Designing a minibinder for a diphosphokinase from a Peregrinibacteria bacterium

Target sequence: MKKVYLGLGSNLGDRGRNLQEALVLLERWGVKIVRSSSIYETEPWGYLDQDWFFNMVVEGETELSPEELLQATQAIERALKRVKKIHLGPRTMDIDILFYGDMVMDKPELKIPHHGIADRKSVLVPLNEIAPDFVHPILKKSIGELLSTCSDTFIVNLHD

Starting binder, 63 residues: MKKKKSKEEILKELEEAFDDFMEEIKEFFPEEIKKGKSPDDILFTAAIMFEVFVMDIIDELSQ

Co-folded model of the target and the binder:
């Protein structure tokens, strides 16, 4: 079993339910959830006209390879996104592989650690809740240190 | 107070949901084949799509 950290986000439909469904599917399809952060409501990035996100991070254990884990997360994202939105309303689900043990991998379709960790409070805040002492294998800084030096000004609020 | 759906309404909704999902699957398979995905990878994703579909149907019928 390898320790993994996954970032989850949803900004359409019942965002809390979407996150819960993703956790159920992760458990069924190869990722044992060991620890979950609280849910945070976060400001969307850039000039995109998007609704606000619910974001969370989970610590999991898996026997899946990095490539198999990517396939599972992408399959769950597609299944929850549904191509025809009219029947059950819109849903979104983003599942990012943040860390896979202390592995460093840089392939066109799979970068581990995830490239956006150090720059996004929507990732660092929930990750700091559950793993403040985890050391980034490239940057050689703990999550707590990365959060303390992060210049991201986007709003991140704890959701009740 | 929630209003119970008739057996006829439930059966019609179920039939429409299955037809809609089958159209989704019919679009999904050719797209994944065109991307060069293996049969095992395609079936893995389809299995998850079926599970989500069943979860959605159960939720709808649990009104």
């Amino acid at each position: 079993m390898k320790k993994v950290y996954l970032g989850l986000g949803s900004n359409l439909g019942d965002r809390g339910r979407n996150l819960q469904e993703a956790l159920v599917l992760l458990e069924r399809w190869g990722v044992k959830i060991v620890r979950s952060s609280s849910i945070y409501e976060t400001e969307p990035w850039g000039y995109l006209d998007q609704d606000w996100f619910f974001n969370m991070v989970v610590e999991g254990e898996t026997e899946l390879s990095p490539e198999e884990l990517l396939q599972a997360t992408q399959a769950i994202e597609r299944a929850l996104k549904r191509v025809k939105k009219i029947h059950l309303g819109p849903r979104t689900m983003d599942i990012d592989i943040l860390f896979y043990g202390d592995m460093v991998m840089d392939k066109p379709e799979l970068k581990i650690p995830h490239h956006g960790i150090a720059d996004r409070k929507s990732v660092l805040v929930p990750l700091n809740e559950i793993a403040p002492d985890f050391v980034h294998p490239i940057l050689k800084k703990s999550i707590g240190e990365l959060l303390s030096t992060c210049s991201d000004t986007f709003i991140v609020n704890l959701h009740d | 107070m929630k209003k119970k759906k008739s057996k006829e309404e439930i059966l019609k909704e179920l039939e429409e949901a299955f037809d809609d999902f089958m159209e989704e699957i019919k679009e999904f398979f050719p797209e994944e084949i065109k991307k060069g995905k293996s049969p095992d990878d395609i079936l893995f994703t389809a299995a998850i799509m079926f599970e989500v579909f069943v979860m959605d149907i159960i939720d709808e019928l649990s009104q």

The target is 2-amino-4-hydroxy-6-hydroxymethyldihydropteridine diphosphokinase. Its site has a helical hydrophobic patch, including Leu25, Trp29, Ala75, Ile76 and Ala79, bordered by Arg17, Glu21, Arg28, Arg78 and Arg82, with a loop running on from Val83. The binder covers the patch with its second helix, while its first helix reaches the target's Arg78 and Arg82.

All structures and binding effects here are computed estimates, not measurements. Each variant is made from, and compared with, the current lead, the best design so far.

1. Do Glu24Asn and Asp59His together strengthen or weaken the complex? The binder's Glu24 forms a salt bridge with the target's Arg82, and its Asp59 forms one with the target's Arg17 while lying near Glu21. Prediction: they strengthen it, and this variant becomes the current lead. Asn24 hydrogen-bonds to the target's Arg78, and His59 to Arg17. Histidine plausibly relieves repulsion from Glu21, but this variant cannot divide the credit between the substitutions.

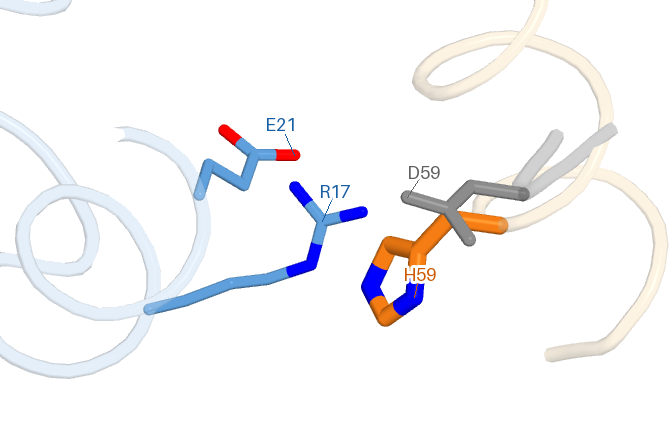
Asp59His beside the target's Arg17 and Glu21, with the old side chain gray, the new one orange and target residues blue. Each close-up shows one of several predicted models, with close polar atoms joined by dashes; only those that persist from model to model count as bonds in the text.

2. Is the Thr45Ile variant a worse binder than the current lead? Thr45, on the second helix, rests against the target's Ala75 and Arg78. Prediction: yes, worse. Isoleucine touches the same residues, but the binder's Asn24 loses its hydrogen bond to Arg78. The larger side chain may crowd this spot.

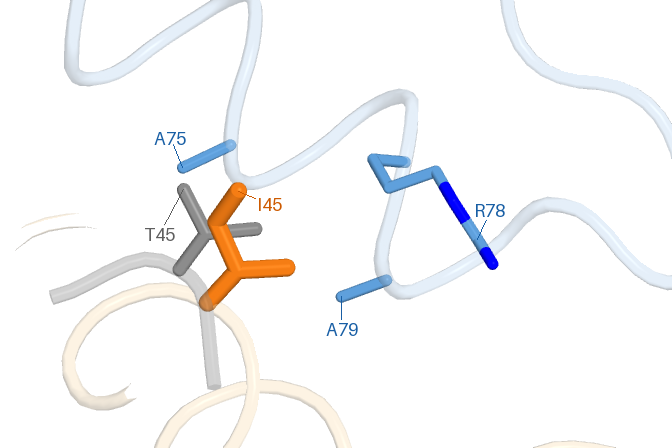
Thr45Ile with the target's Ala75, Arg78 and Ala79.

3. Does binding go down after Ala17Asp? Ala17, on the first helix, touches His87 in the target's loop. Prediction: no, it stays about level. Aspartate also reaches the target's Leu88, while the binder's Asp20 loses a hydrogen bond to the His87 backbone. The gain and loss may cancel.

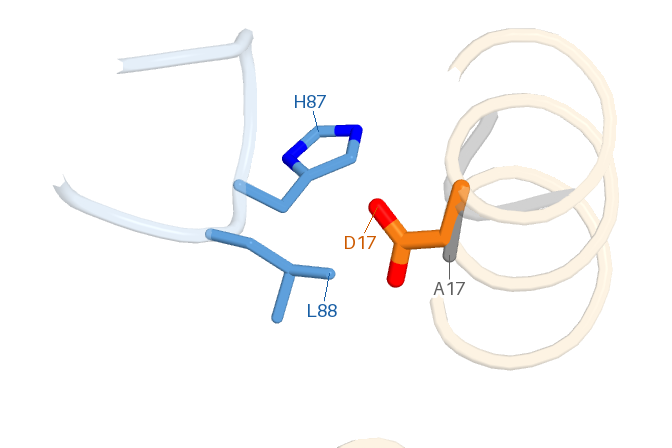
Ala17Asp with the target's His87 and Leu88.

4. What is the expected outcome of Asn24Pro? The binder's Asn24 hydrogen-bonds to the target's Arg78. Prediction: probably diminished binding. Proline makes no lasting contact with the target. It cannot replace the amide's hydrogen bond, and it may also distort the first helix.

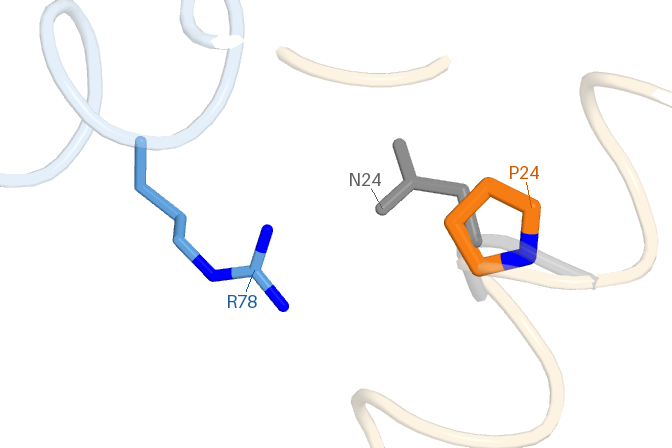
Asn24Pro with the target's Arg78.

5. Does Glu31Val strengthen or weaken the complex? The binder's Glu31 forms a salt bridge with the target's Arg78. Prediction: neither. Valine has no steady partner on the target, so the lost bridge seems dispensable, as solvent-exposed charge pairs often are.

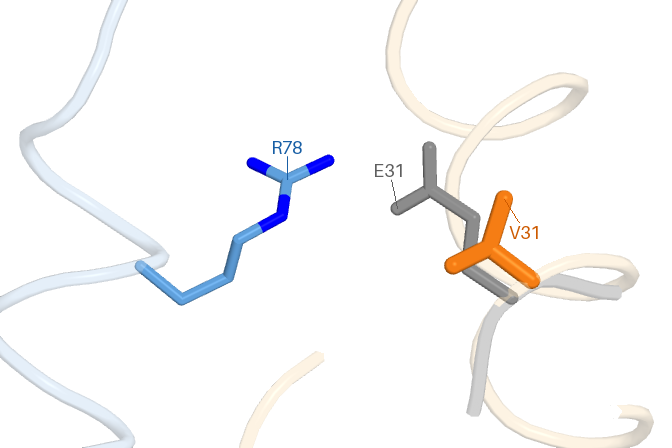
Glu31Val with the target's Arg78.

6. Is the Glu60Asp variant worse than the current lead? Glu60, near the binder's C-terminus, hydrogen-bonds to the target's His87. Prediction: no, they are comparable. The binder shifts, and the shorter aspartate lies against the target's Ile86. The first helix trades contacts with the target's Lys85 and His87 for others with Arg82, Val83 and Ile86, apparently an even exchange.

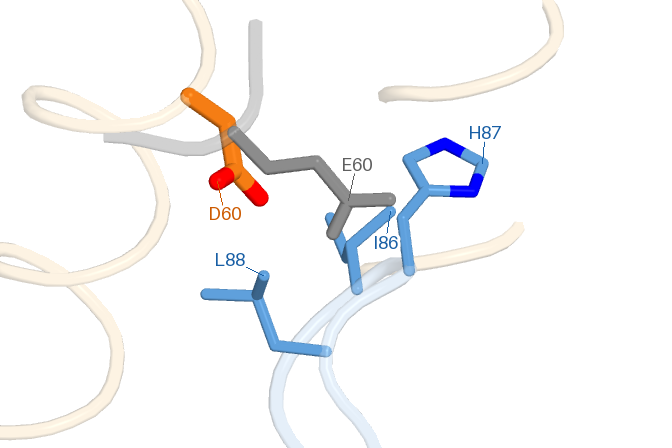
Glu60Asp with the target's Ile86, His87 and Leu88.

7. Does binding drop with Phe28Asp? The ring of the binder's Phe28 lies against the target's Arg78. Prediction: yes, it drops. The binder moves, and aspartate forms a salt bridge with the target's Arg82. That charge pair seems a poor replacement for a broad nonpolar ring against an arginine side chain.

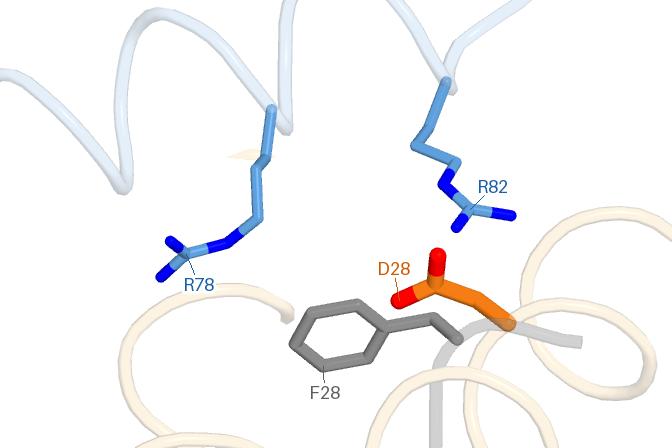
Phe28Asp with the target's Arg78 and Arg82.

8. What should we expect from Asn24Glu? This returns the starting residue to the binder position that now hydrogen-bonds to the target's Arg78. Prediction: probably weaker binding. Glutamate regains its salt bridge with the target's Arg82, but the binder's Glu13 and Asp20 lose contacts with the target's His87. With His59 held constant, the comparison suggests that Asn24 helps in its own right, perhaps by seating the first helix better.

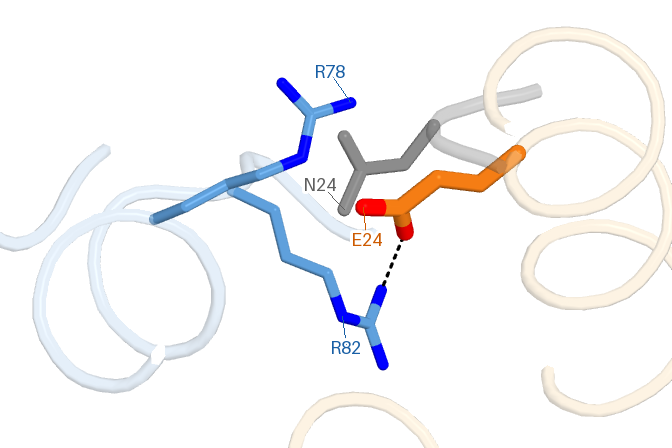
Asn24Glu with the target's Arg78 and Arg82.

9. Do Met49Ala and Glu51Pro strengthen or weaken the complex? The binder's Met49 touches the target's Ala79. Its Glu51 lies against the target's Leu25, forms a salt bridge with Arg28 and hydrogen-bonds to Trp29. Prediction: they weaken it greatly. The binder can no longer be placed reliably on the target. Proline probably disrupts the main binding helix, and alanine removes hydrophobic bulk, but their effects cannot be separated.

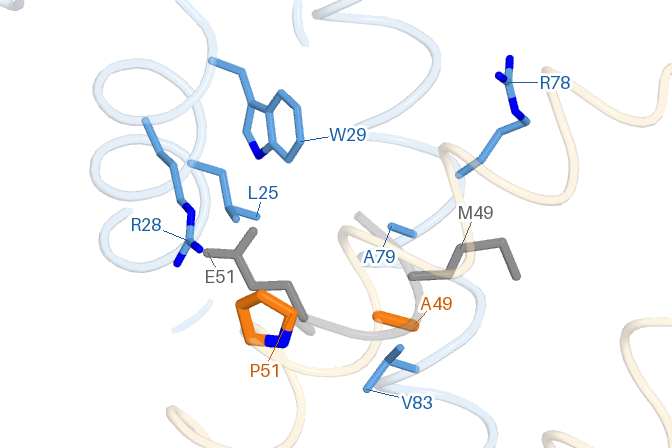
Glu51Pro and Met49Ala with the target's Leu25, Arg28, Trp29, Arg78, Ala79 and Val83.

10. Is the variant with Asn24Arg and Met49Val worse than the current lead? The binder's Asn24 bonds to the target's Arg78, and its Met49 contacts the target's Ala79. Prediction: yes, far worse. Arg24 hydrogen-bonds to the target's backbone at Arg78 and Lys81, and Val49 still touches Ala79. Added positive charge on a basic surface could be responsible, as could valine's shorter reach.

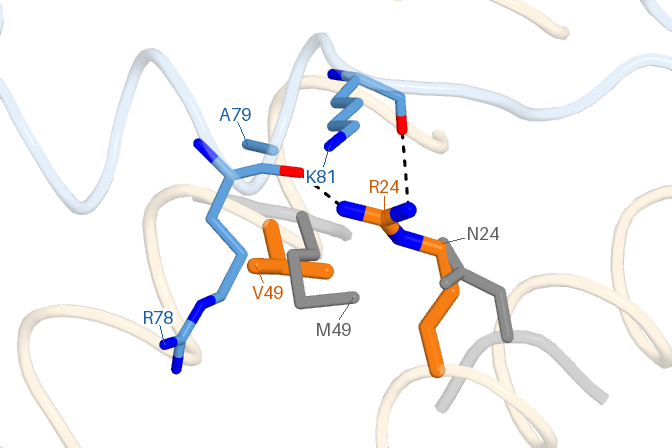
Asn24Arg and Met49Val with the target's Arg78, Ala79 and Lys81.

11. Does binding fall after Thr45Val? The binder's Thr45 sits against the target's Ala75 and Arg78. Prediction: no, it rises, and this variant becomes the current lead. Valine keeps those contacts and adds the target's Ala79. The binder shifts so that its Phe21 meets the target's Val83 and its Asn24 hydrogen-bonds to Arg82. Replacing a hydroxyl with a methyl probably suits the nonpolar patch while avoiding isoleucine's extra bulk.

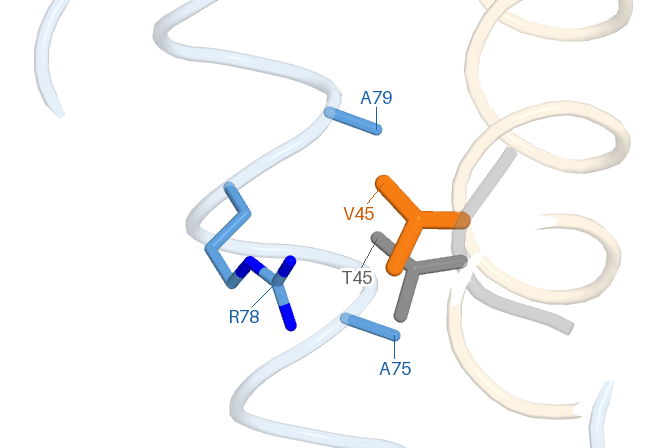
Thr45Val with the target's Ala75, Arg78 and Ala79.

12. What is the expected outcome of Ala17Gln with Val45Ala? The binder's Ala17 now touches the target's Ile86, and its Val45 covers the target's Ala75, Arg78 and Ala79. Prediction: probably much weaker binding. The binder shifts, Gln17 meets the target's Leu88, and Ala45 only grazes Ala75. Alanine may be too small for position 45, though glutamine could share the blame.

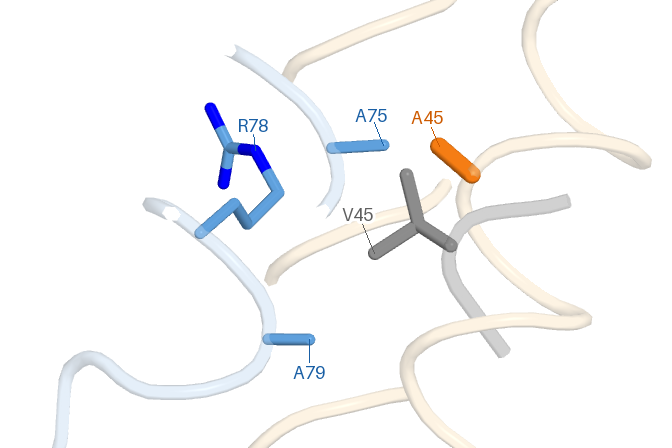
Val45Ala with the target's Ala75, Arg78 and Ala79.

13. Does Phe28Tyr strengthen or weaken the complex? In the current lead, the binder's Phe28 rests on the target's Arg82. Prediction: it weakens it greatly. Tyrosine lies against the target's Arg78 instead, and the shifted binder loses Phe21's contact with the target's Val83 and Asn24's bonds to the Arg82 backbone region. The added hydroxyl may not fit the lead's arrangement. Like aspartate, it brings polarity to a position that seems to prefer a plain ring.

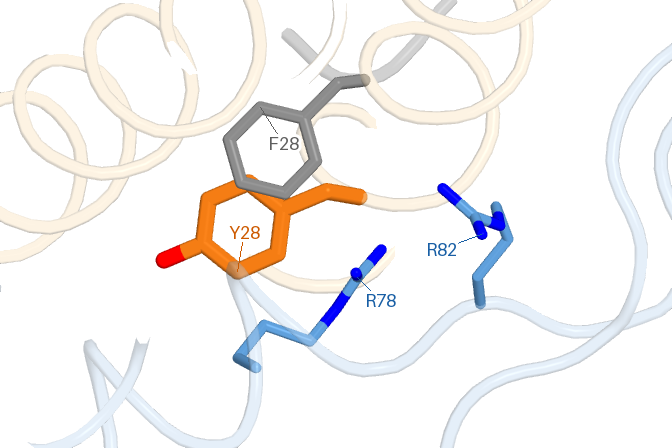
Phe28Tyr with the target's Arg78 and Arg82.

14. Is the Ile57Val variant worse than the current lead? The binder's Ile57 touches Ile86 in the target's loop. Prediction: no, they are comparable. Valine keeps this contact, so the missing carbon appears to matter little.

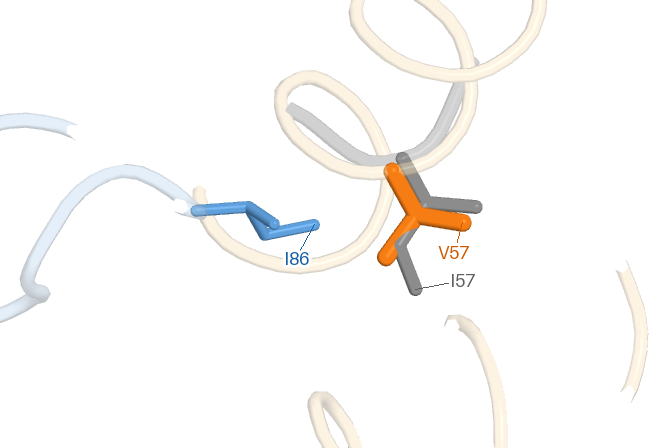
Ile57Val with the target's Ile86.

15. Does binding go down with Ile57Leu? This rearranges the branching of the same binder side chain, next to the target's Ile86. Prediction: no, it holds about level. Leucine only brushes Ile86, which suggests that this contact carries little of the interface.

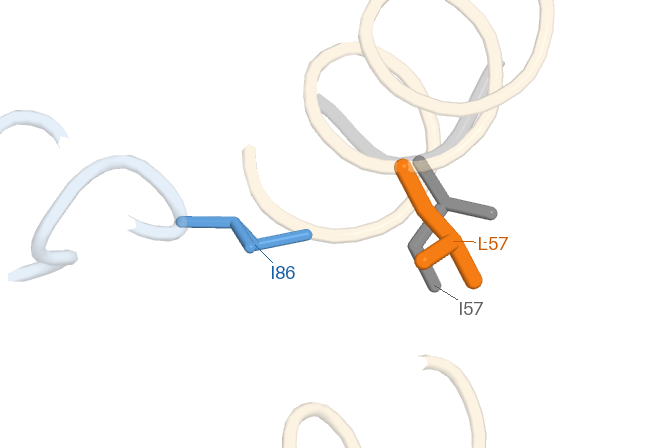
Ile57Leu with the target's Ile86.

16. What should we expect from Met49Phe with Asp56Asn? The binder's Met49 now reaches the target's Ala79, Arg82 and Val83. Its Asp56 forms a salt bridge with the target's Arg91 and lies near Glu21. Prediction: probably greatly diminished binding. The binder moves, Phe49 meets the target's Arg78 and Ala79, and Asn56 makes a hydrogen bond to Arg91 in place of the bridge. The rigid ring, the lost charge or both may be at fault.

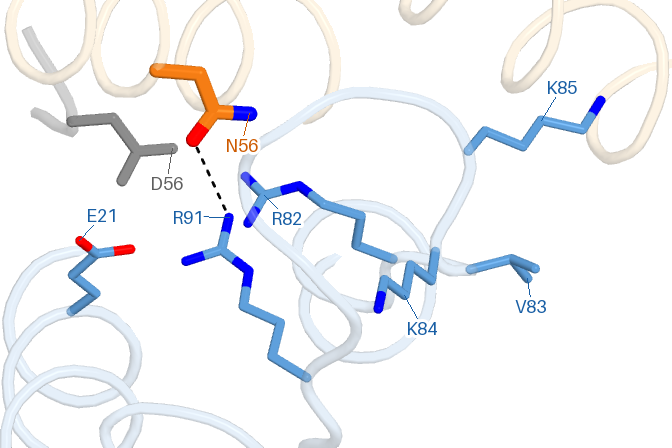
Asp56Asn with the target's Glu21, Arg82, Val83, Lys84, Lys85 and Arg91.

17. Does Met55Tyr strengthen or weaken the complex? The binder's Met55 nestles against the target's Glu21, Val24 and Leu25. Prediction: it weakens it greatly. Tyrosine only skims the target's Arg17, Glu21 and Arg28, and the binder shifts, pulling Phe21 off the target's Val83. A stiff, bulky ring probably cannot follow this surface as flexible methionine does.

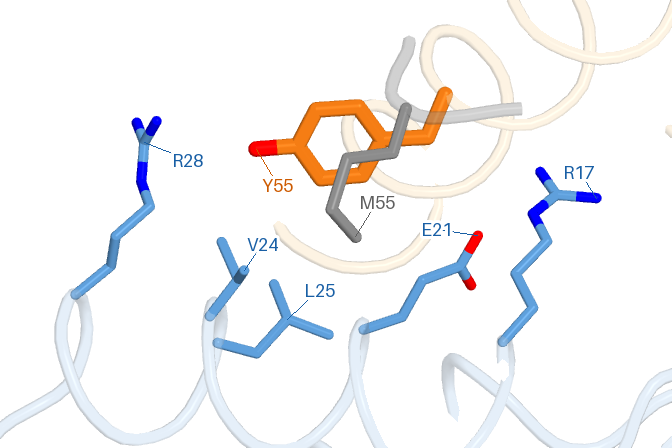
Met55Tyr with the target's Arg17, Glu21, Val24, Leu25 and Arg28.

18. Is the variant with Ile57Val and His59Asp worse than the current lead? The binder's Ile57 touches the target's Ile86, and its His59 hydrogen-bonds to the target's Arg17. Prediction: yes, far worse. Val57 loses steady contact, while Asp59 forms a salt bridge with Arg17 but sits near the target's Glu21 again. Since Ile57Val alone changes little, His59Asp is the likely cause, perhaps through repulsion between the acids.

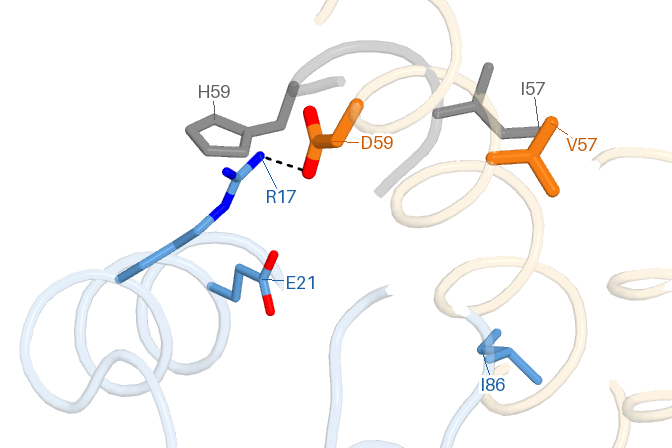
His59Asp and Ile57Val with the target's Arg17, Glu21 and Ile86.

The best design overall is variant 11, which carries Glu24Asn, Thr45Val and Asp59His. It is predicted to bind far better than the starting design, and its interface is modelled with confidence.

Final sequence: MKKKKSKEEILKELEEAFDDFMENIKEFFPEEIKKGKSPDDILFVAAIMFEVFVMDIIHELSQ

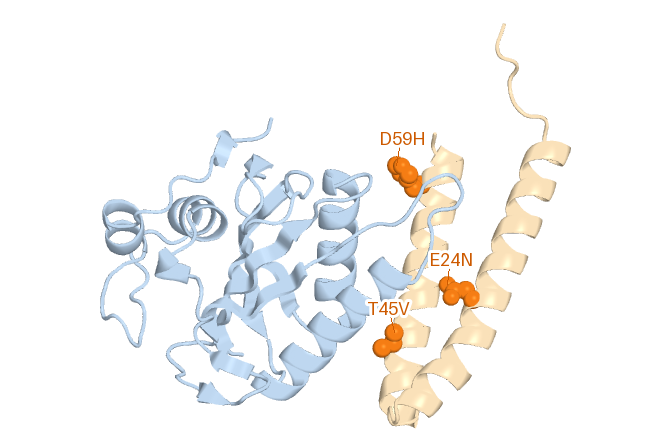
The final complex, with the target pale blue, the binder pale orange and the Glu24Asn, Thr45Val and Asp59His side chains as orange spheres.

For this target, the predictions favor an unbroken second helix with a close-fitting hydrophobic face. The binder's Phe44, Ala47, Ile48 and Val52, none of them varied here, cover the patch around the target's Trp29, Ala75 and Leu80. Binder position 45 does best with valine, which is small and nonpolar, and position 55 favors flexible methionine over tyrosine. Met49, Glu51 and Asp56 are worth keeping, although they are changed only in paired substitutions. The two acids form salt bridges with the target's Arg28 and Arg91, respectively.

At the edges, the predictions favor asparagine at binder position 24 and phenylalanine at 28, both against the target's Arg82, and histidine at 59, between the target's Arg17 and Glu21. Binder positions 31, 57 and 60 tolerate the single substitutions tried. The modelled results argue against proline in the binding helices, extra bulk at 45 or 55, polar groups at 28, and adding an acid simply because a target arginine is near: at 24, 28 and 59, the variants that gain such a salt bridge are all predicted to bind less well.